Researcher: A lysine on one helix of this bacterial lysozyme, from Pseudomonadota, faces a cluster of charged side chains on our nanobody.

The target is MKISDVGLDHLIKLEGGIQLTRYNDLGKNSGHCTIGVGHLIHKGVCNGIVPSEKPFLKGITVKRAKELLRKDILIAESTIKGSVTSTLNQNQYDALVSFVFNIGGPQFRNSTLLKYLNSKQSNKASDEFLKWNKMTIGGRKIEVKGLTNRRIAEKHLFDMEVK

The starting nanobody is QVQLVESGGGLVQAGGSLRLSCAASGAISGILLMTWFRQAPGKEREFVAAVEVEDGRTTYLPSVKGRFTISRDNAKNTVYLQMSSLKPEDTAVYYCGGLRMRPGPGQRGKFYWGQGTQVTVSS

Structure prediction before any mutation:
């Protein structure tokens, strides 16, 4: 299976849209040189000199940004294909790609969500999305509304009927 | 970079009040959450309060709820901690913190700390 075009657009919205020129992902003069939909060019700020920046000096098209995103989601798709043993519909698959893209493969492989998927308990798996809404800050798990909103959107897509 | 500068700490008598300020500067767009933590000597940093930038929702450590109020001024990019009914056990270095989310695969937030401001509550 591959992410659908609708699923890709859903992921793009959750990632904050498309940037057609290079930027630093923690703001001016901070973070990592980035383009497209969170595509890492290199660690450290953009400077126009690091060789990996060459293909991006004049910016990119929307089509190119989506091509980069499809390459960047291959790890998430491989994780799902290697871990999920139950049959998924396209909406469930698209939602899981978005989820695994955000939380990463190791966390997904150890999740209760995956356990419910593999025991064919998709309703219980759906509810598990909502639990992935916290970050560890200063030794404490703190709920972050942005993650809650993302999990709600992913759960909604997962639960949608295929037509 | 995001820079966080705390001020307003000092010495206060038990039962007194103090207002801490934290000015945020630099690459502050994309900050989702502003926080206060505290650290007493020989102890781990302890969560005190948080405010969501988008909608102003607040969360408090149970022992300070009703005594401390976190708030923020968007125009000045400043977050406040209004402390009242202070107790000697509130003595600590208070740290401002800010959470910024990063786009891309497997990415999590980046958390920024201020340098801290001392609060001392005498009995």
């Amino acid at each position: 299976m591959k992410i659908s075009d609708v699923g890709l657009d859903h992921l793009i919205k959750l990632e904050g849209g498309i940037q057609l020129t290079r930027y630093n992902d923690l703001g001016k003069n901070s973070g990592h040189c980035t383009i497209g939909v969170g595509h890492l060019i290199h660690k450290g700020v953009c400077n126009g000199i690091v060789p990996s920046e060459k293909p991006f000096l004049k910016g990119i098209t929307v089509k190119r940004a989506k091509e980069l995103l499809r390459k960047d989601i291959l790890i998430a798709e491989s994780t799902i294909k290697g871990s999920v043993t139950s049959t998924l519909n396209q909406n469930q698959y698209d939602a899981l790609v978005s989820f695994v893209f955000n939380i990463g493969g190791p966390q997904f492989r150890n999740s209760t969500l995956l356990k419910y998927l593999n025991s064919k308990q998709s309703n219980k798996a759906s509810d598990e999305f909502l639990k992935w809404n916290k970050m560890t800050i200063g030794g404490r798990k703190i709920e972050v509304k942005g993650l809650t909103n993302r999990r709600i959107a992913e759960k909604h897509l997962f639960d949608m009927e295929v037509k | 970079q995001v820079q966080l500068v705390e001020s307003g700490g000092g010495l206060v008598q038990a039962g007194g009040s103090l207002r801490l300020s934290c000015a945020a500067s630099g690459a502050i767009s994309g900050i989702l959450l502003m926080t206060w933590f505290r650290q007493a000597p020989g102890k781990e940093r302890e969560f005190v309060a948080a405010v969501e930038v988008e909608d102003g929702r607040t969360t408090y450590l149970p022992s300070v709820k009703g005594r401390f109020t976190i708030s923020r001024d968007n125009a000045k990019n400043t977050v406040y901690l209004q402390m009242s009914s202070l107790k000697p056990e509130d003595t600590a270095v208070y740290y401002c913190g800010g959470l910024r989310m990063r786009p891309g695969p497997g990415q999590r937030g980046k958390f920024y700390w201020g340098q801290g401001t001392q609060v001392t509550v005498s009995s």

Modeller: That is the target's K145, opposite the binder's CDR2, while CDR3 runs along target residues including E15, L26, F101 and M135. Numbering is sequential along each chain, with no antibody scheme. All structures and binding effects here come from computation, and none is measured.

Researcher: With the starting design as the baseline, what does E52K/R108L/K110Y do?

Modeller: Predicted binding is sharply reduced, and no reliable pose emerges. In the baseline, E52 hydrogen-bonds to the backbone of the target's K145, K110 rests on target L26, and R108 has no lasting contact. A lysine at 52 may repel K145, though the mutations aren't separated.

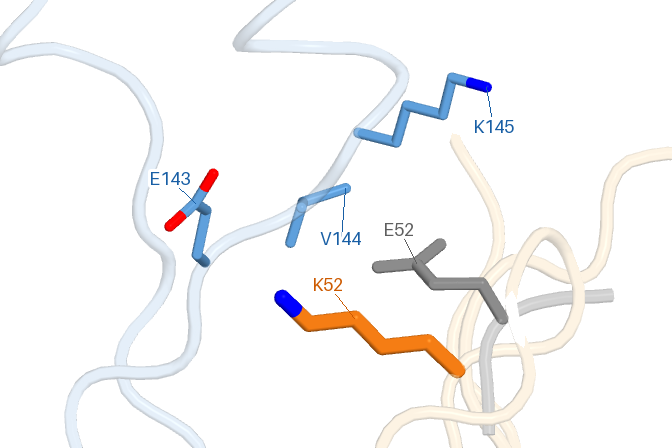
E52K beside target E143, V144 and K145, with the old side chain gray, the new one orange and target residues blue. Here and below, any dashes link polar atoms that lie close in one sampled model; the text follows the consensus of the predictions, so the two can differ.

Researcher: What about E54S/R100W/G106W?

Modeller: Predicted binding is greatly reduced, with the pose uncertain. E54 only grazes the target's K145, R100 lies against target L26, and G106 makes a backbone hydrogen bond with target F101. Tryptophans may be too bulky for this stretch of CDR3.

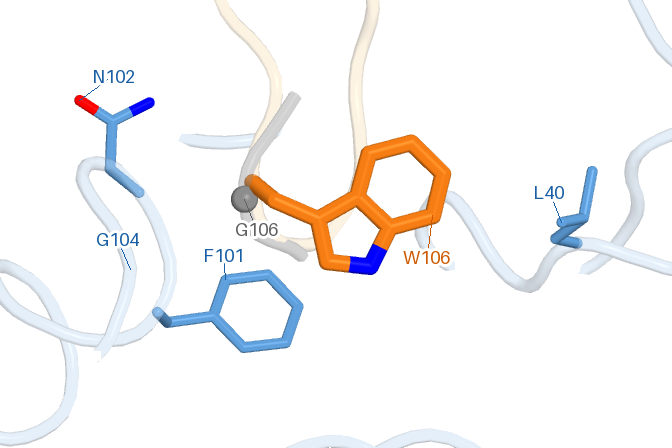
G106W with target F101, N102 and G104.

Researcher: And A27I/R102T/G109D?

Modeller: This step gives reduced predicted binding and no trustworthy placement. A27 touches target G27 and G109 skims target M135. The likelier loss is R102, which forms a salt bridge with the target's D25, packs on its L26 and hydrogen-bonds to its H32. Threonine has neither the charge nor the reach.

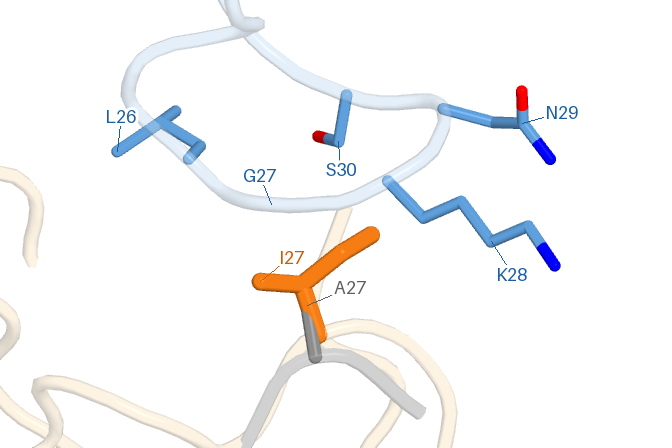
A27I with target L26, G27 and K28.

Researcher: How does G106E/F111L/Y112F fare?

Modeller: Predicted binding is much reduced, and the complex is ill defined. Glutamate adds charge where G106 meets the backbone of target F101, and leucine shrinks F111's surface against target I137. Either could matter. Y112 only brushes target L26 and S30.

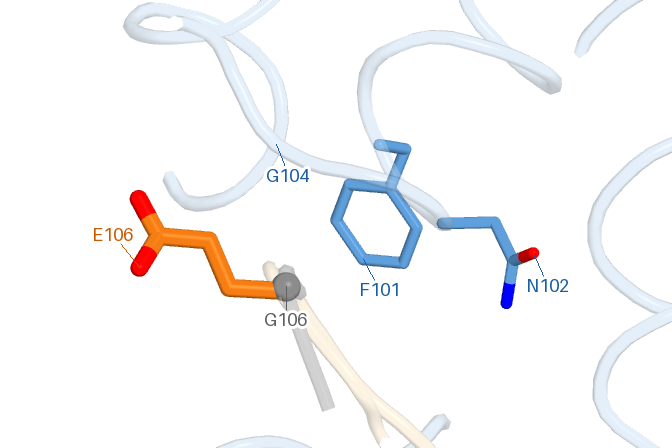
G106E with target F101, N102 and G104.

Researcher: Suppose we make L33Y/E52K/E54R.

Modeller: Predicted binding is heavily reduced, without a dependable pose. Two CDR2 acids become bases beside the target's K145, so repulsion is plausible. Tyrosine also adds bulk in CDR1, where L33 lightly touches target I137 and I142.

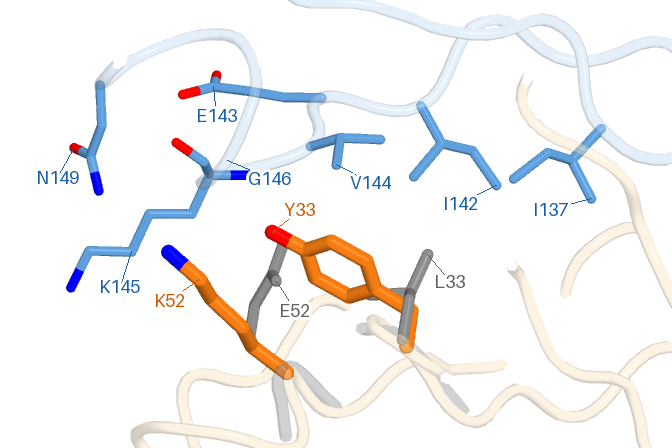
E52K and L33Y, laid onto the earlier pose, with target I137, I142 and K145.

Researcher: What happens with R102M/G104S?

Modeller: It leaves predicted binding strongly reduced and the pose unresolved. Methionine cannot replace R102's salt bridge to target D25. The binder's G104 hydrogen-bonds through its backbone to target E15, and serine may disfavor the shape that requires.

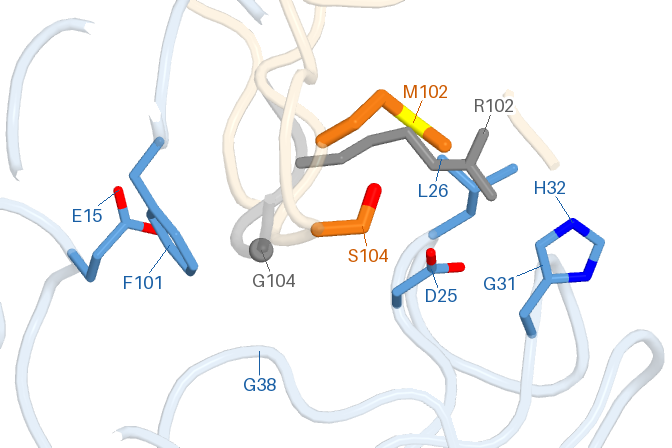
R102M and G104S with target E15, D25, L26 and H32.

Researcher: And G109R/K110R?

Modeller: Predicted binding is sharply reduced, with no convincing pose. K110 keeps its charge as arginine, though its fit against target L26 could change. G109 hardly meets target M135, so its contacts explain little, but arginine there might crowd or stiffen CDR3.

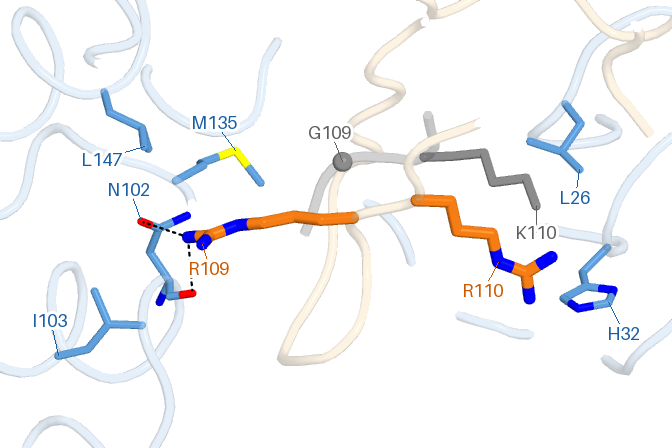
G109R and K110R with target L26, H32 and M135.

Researcher: What does A27V/D55L/R100N give?

Modeller: Greatly reduced predicted binding, and an uncertain pose. Leucine cannot keep D55's salt bridge with the target's K145. The mutations also alter the side chains touching target G27 and L26, so the cause stays open.

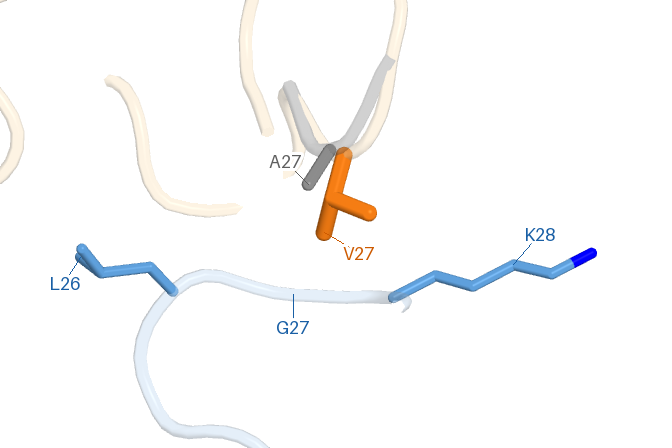
A27V, laid onto the earlier pose, with target L26, G27 and K28.

Researcher: How about L99V/Y112S?

Modeller: Predicted binding is much reduced, and the nanobody has no settled position. L99, in CDR3, sits against the target's M135 and V144, which a shorter valine may not reach. Y112 has little target contact, but its ring could support the loop.

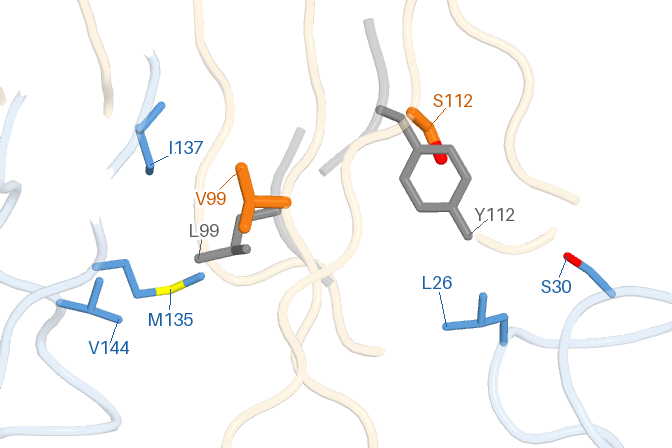
L99V and Y112S with target L26, M135 and V144.

Researcher: What comes of P103S/G106V?

Modeller: Predicted binding is reduced, though a pose holds. P103 lies on target G38, whereas serine touches target E15. V106 keeps the backbone bond to target F101 and adds contact with target G104, while the binder's D55 stops packing on target K145. Losing proline's rigidity may cost something. Evidently that backbone bond can form without glycine.

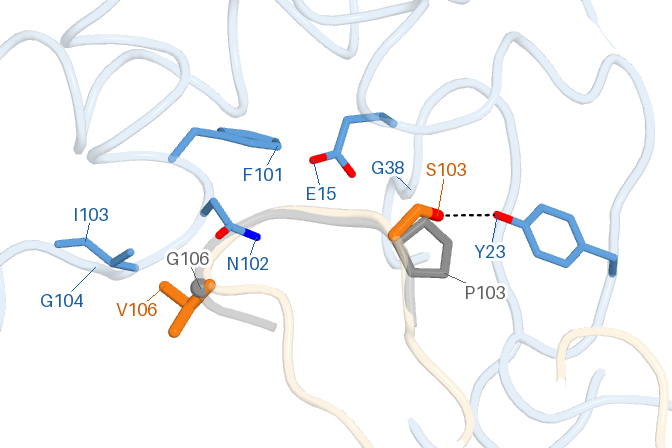
G106V and P103S with target E15, G38, F101 and G104.

Researcher: And E52D?

Modeller: Predicted binding is greatly improved, and this becomes the baseline. Aspartate keeps glutamate's packing and hydrogen bond to the backbone of target K145. Around it, the binder's L32 and L33 now reach target V144, and E54 settles against K145. D55's salt bridge goes, as do the contacts of A27 with target G27 and L99 with V144. I infer that an acid one carbon shorter lets CDR1 and CDR2 seat more closely.

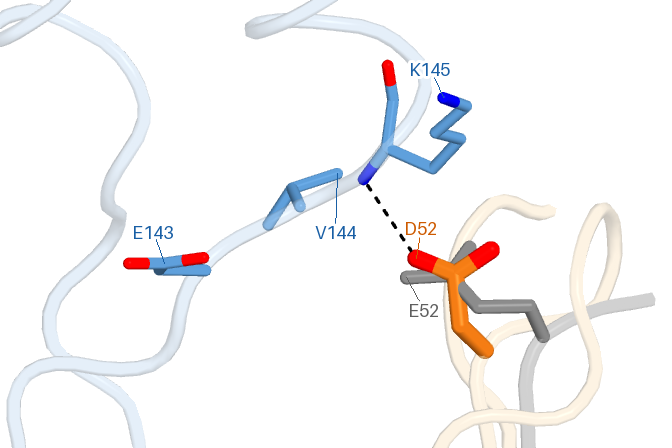
E52D with target E143, V144 and K145.

Researcher: From there, what does E54A do?

Modeller: Predicted binding is reduced, so E54 stays. In this baseline it lies against the target's K145 and hydrogen-bonds to its N149. Alanine keeps the packing but loses the bond and the charge, which probably explains the drop. The binder's Y112 also slips off target L26.

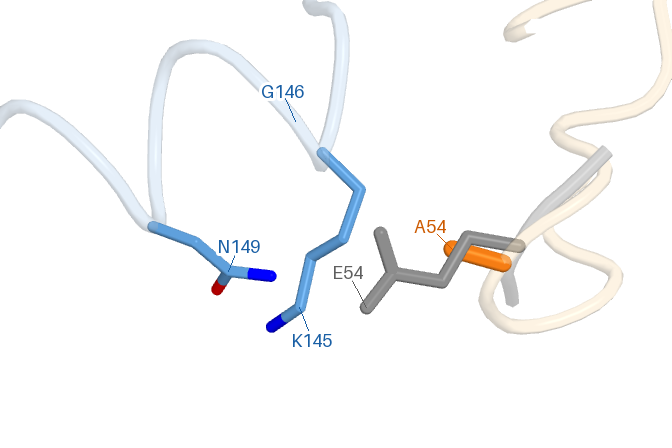
E54A with target K145, G146 and N149.

Researcher: What about D55W/R102Y/P105N?

Modeller: The step leaves predicted binding heavily reduced, with no credible pose. It removes an acid beside target K145, the arginine paired with target D25, and the proline resting on target F101. Any of these could be responsible.

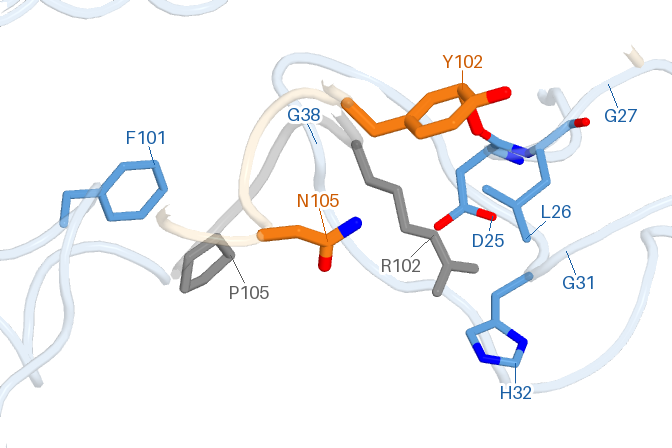
R102Y and P105N with target D25, L26 and F101.

Researcher: And D52I/R100L/G104H?

Modeller: Predicted binding is sharply reduced, and the placement is unreliable. Isoleucine's side chain cannot make D52's hydrogen bond to target K145, and histidine may crowd the backbone contact with target E15. R100 by now only grazes target D25 and L26.

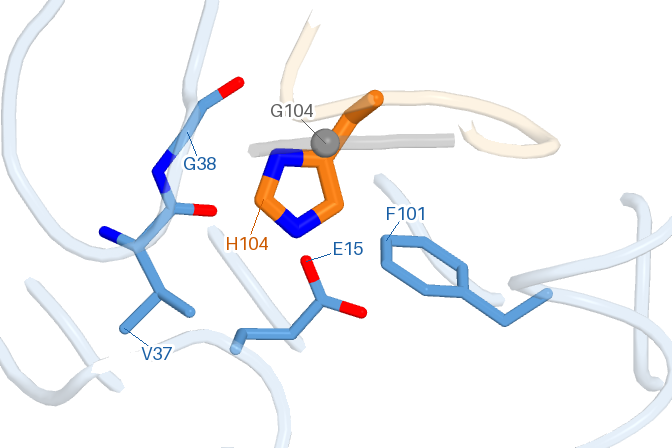
G104H with target E15, G38 and F101.

Researcher: How does M101I/Q107L turn out?

Modeller: Predicted binding is improved, and both mutations join the baseline. I101 keeps methionine's contact with target M135 and adds target L147. L107 gives up glutamine's side-chain hydrogen bond to target N102, keeps the backbone one, and covers M135 as well as L147. The framework's F47 also reaches target I137. Fuller hydrophobic packing seems to outweigh the lost bond, though neither mutation can be credited alone.

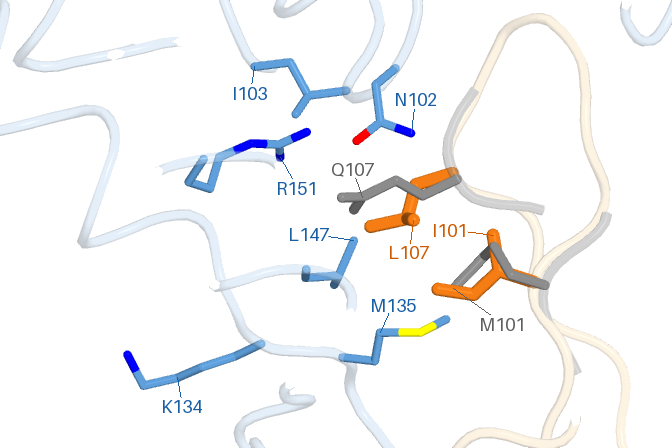
Q107L and M101I with target N102, M135 and L147.

Researcher: What does I28T/L32E/K110H do?

Modeller: It gives improved predicted binding, so all three carry forward. The contacts don't show why. Position 28 stays clear of the target, E32 touches target V144 as leucine did, and H110 takes lysine's place on target L26.

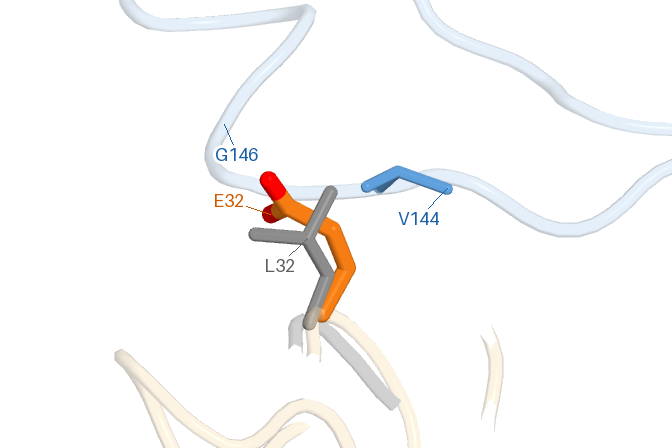
L32E with target V144 and G146.

Researcher: And I101P?

Modeller: Predicted binding is greatly reduced, so isoleucine stays. Proline loses the contacts with target M135 and L147, and the binder's L33 newly touching target I142 doesn't compensate. This lone mutation suggests that 101 needs to reach the hydrophobic patch, although proline may also distort CDR3.

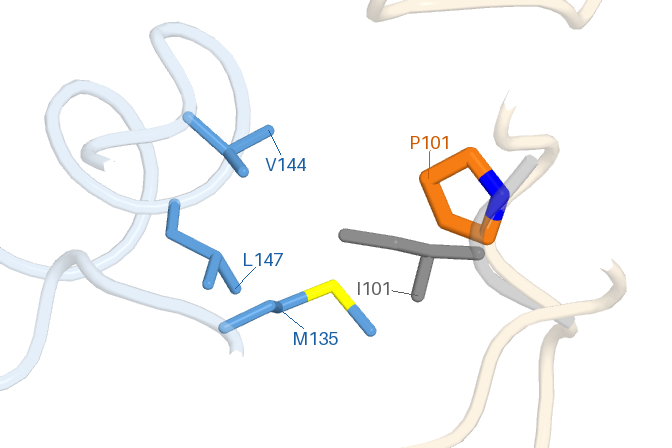
I101P with target M135, V144 and L147.

Researcher: Which design is best overall?

Modeller: The one carrying I28T/L32E/E52D/M101I/Q107L/K110H. Its predicted binding is greatly improved over the start, and its interface is modelled with confidence.

Its sequence is QVQLVESGGGLVQAGGSLRLSCAASGATSGIELMTWFRQAPGKEREFVAAVDVEDGRTTYLPSVKGRFTISRDNAKNTVYLQMSSLKPEDTAVYYCGGLRIRPGPGLRGHFYWGQGTQVTVSS

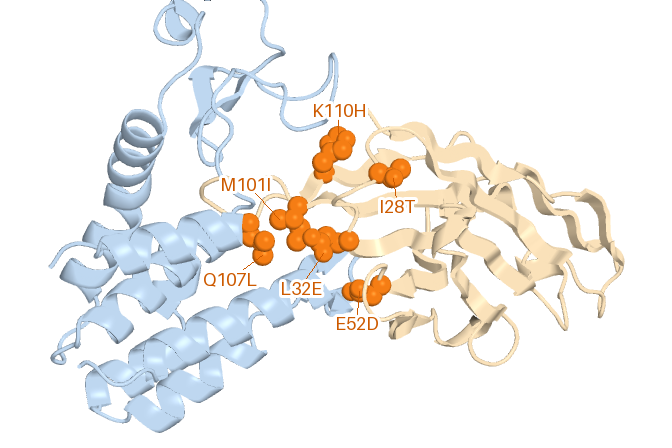
The final complex, with the target pale blue, the binder pale orange and side chains that differ from the start as orange spheres.

Researcher: So what does this target want from a binder?

Modeller: The predictions favor acids around the target's K145, above all a short aspartate at binder position 52, with glutamate at 54 reaching target N149. The binder's R57 pairs with target E143. The target's M135, I137 and L147 suit hydrophobic side chains, with L99, I101 and L107 from CDR3, and F37, F47 and F111 gathered on I137.

The favored designs also keep the binder's R102 for target D25, and its compact proline and glycine run from 103 to 106 against target E15, G38 and F101. That evidence is weaker, since those positions change only in combinations. On similarly combined evidence, the predictions argue against bases at 52 and 54 and bulky residues at 104 and 106. Single mutations make the clearest cases for what to avoid: alanine at 54 and proline at 101.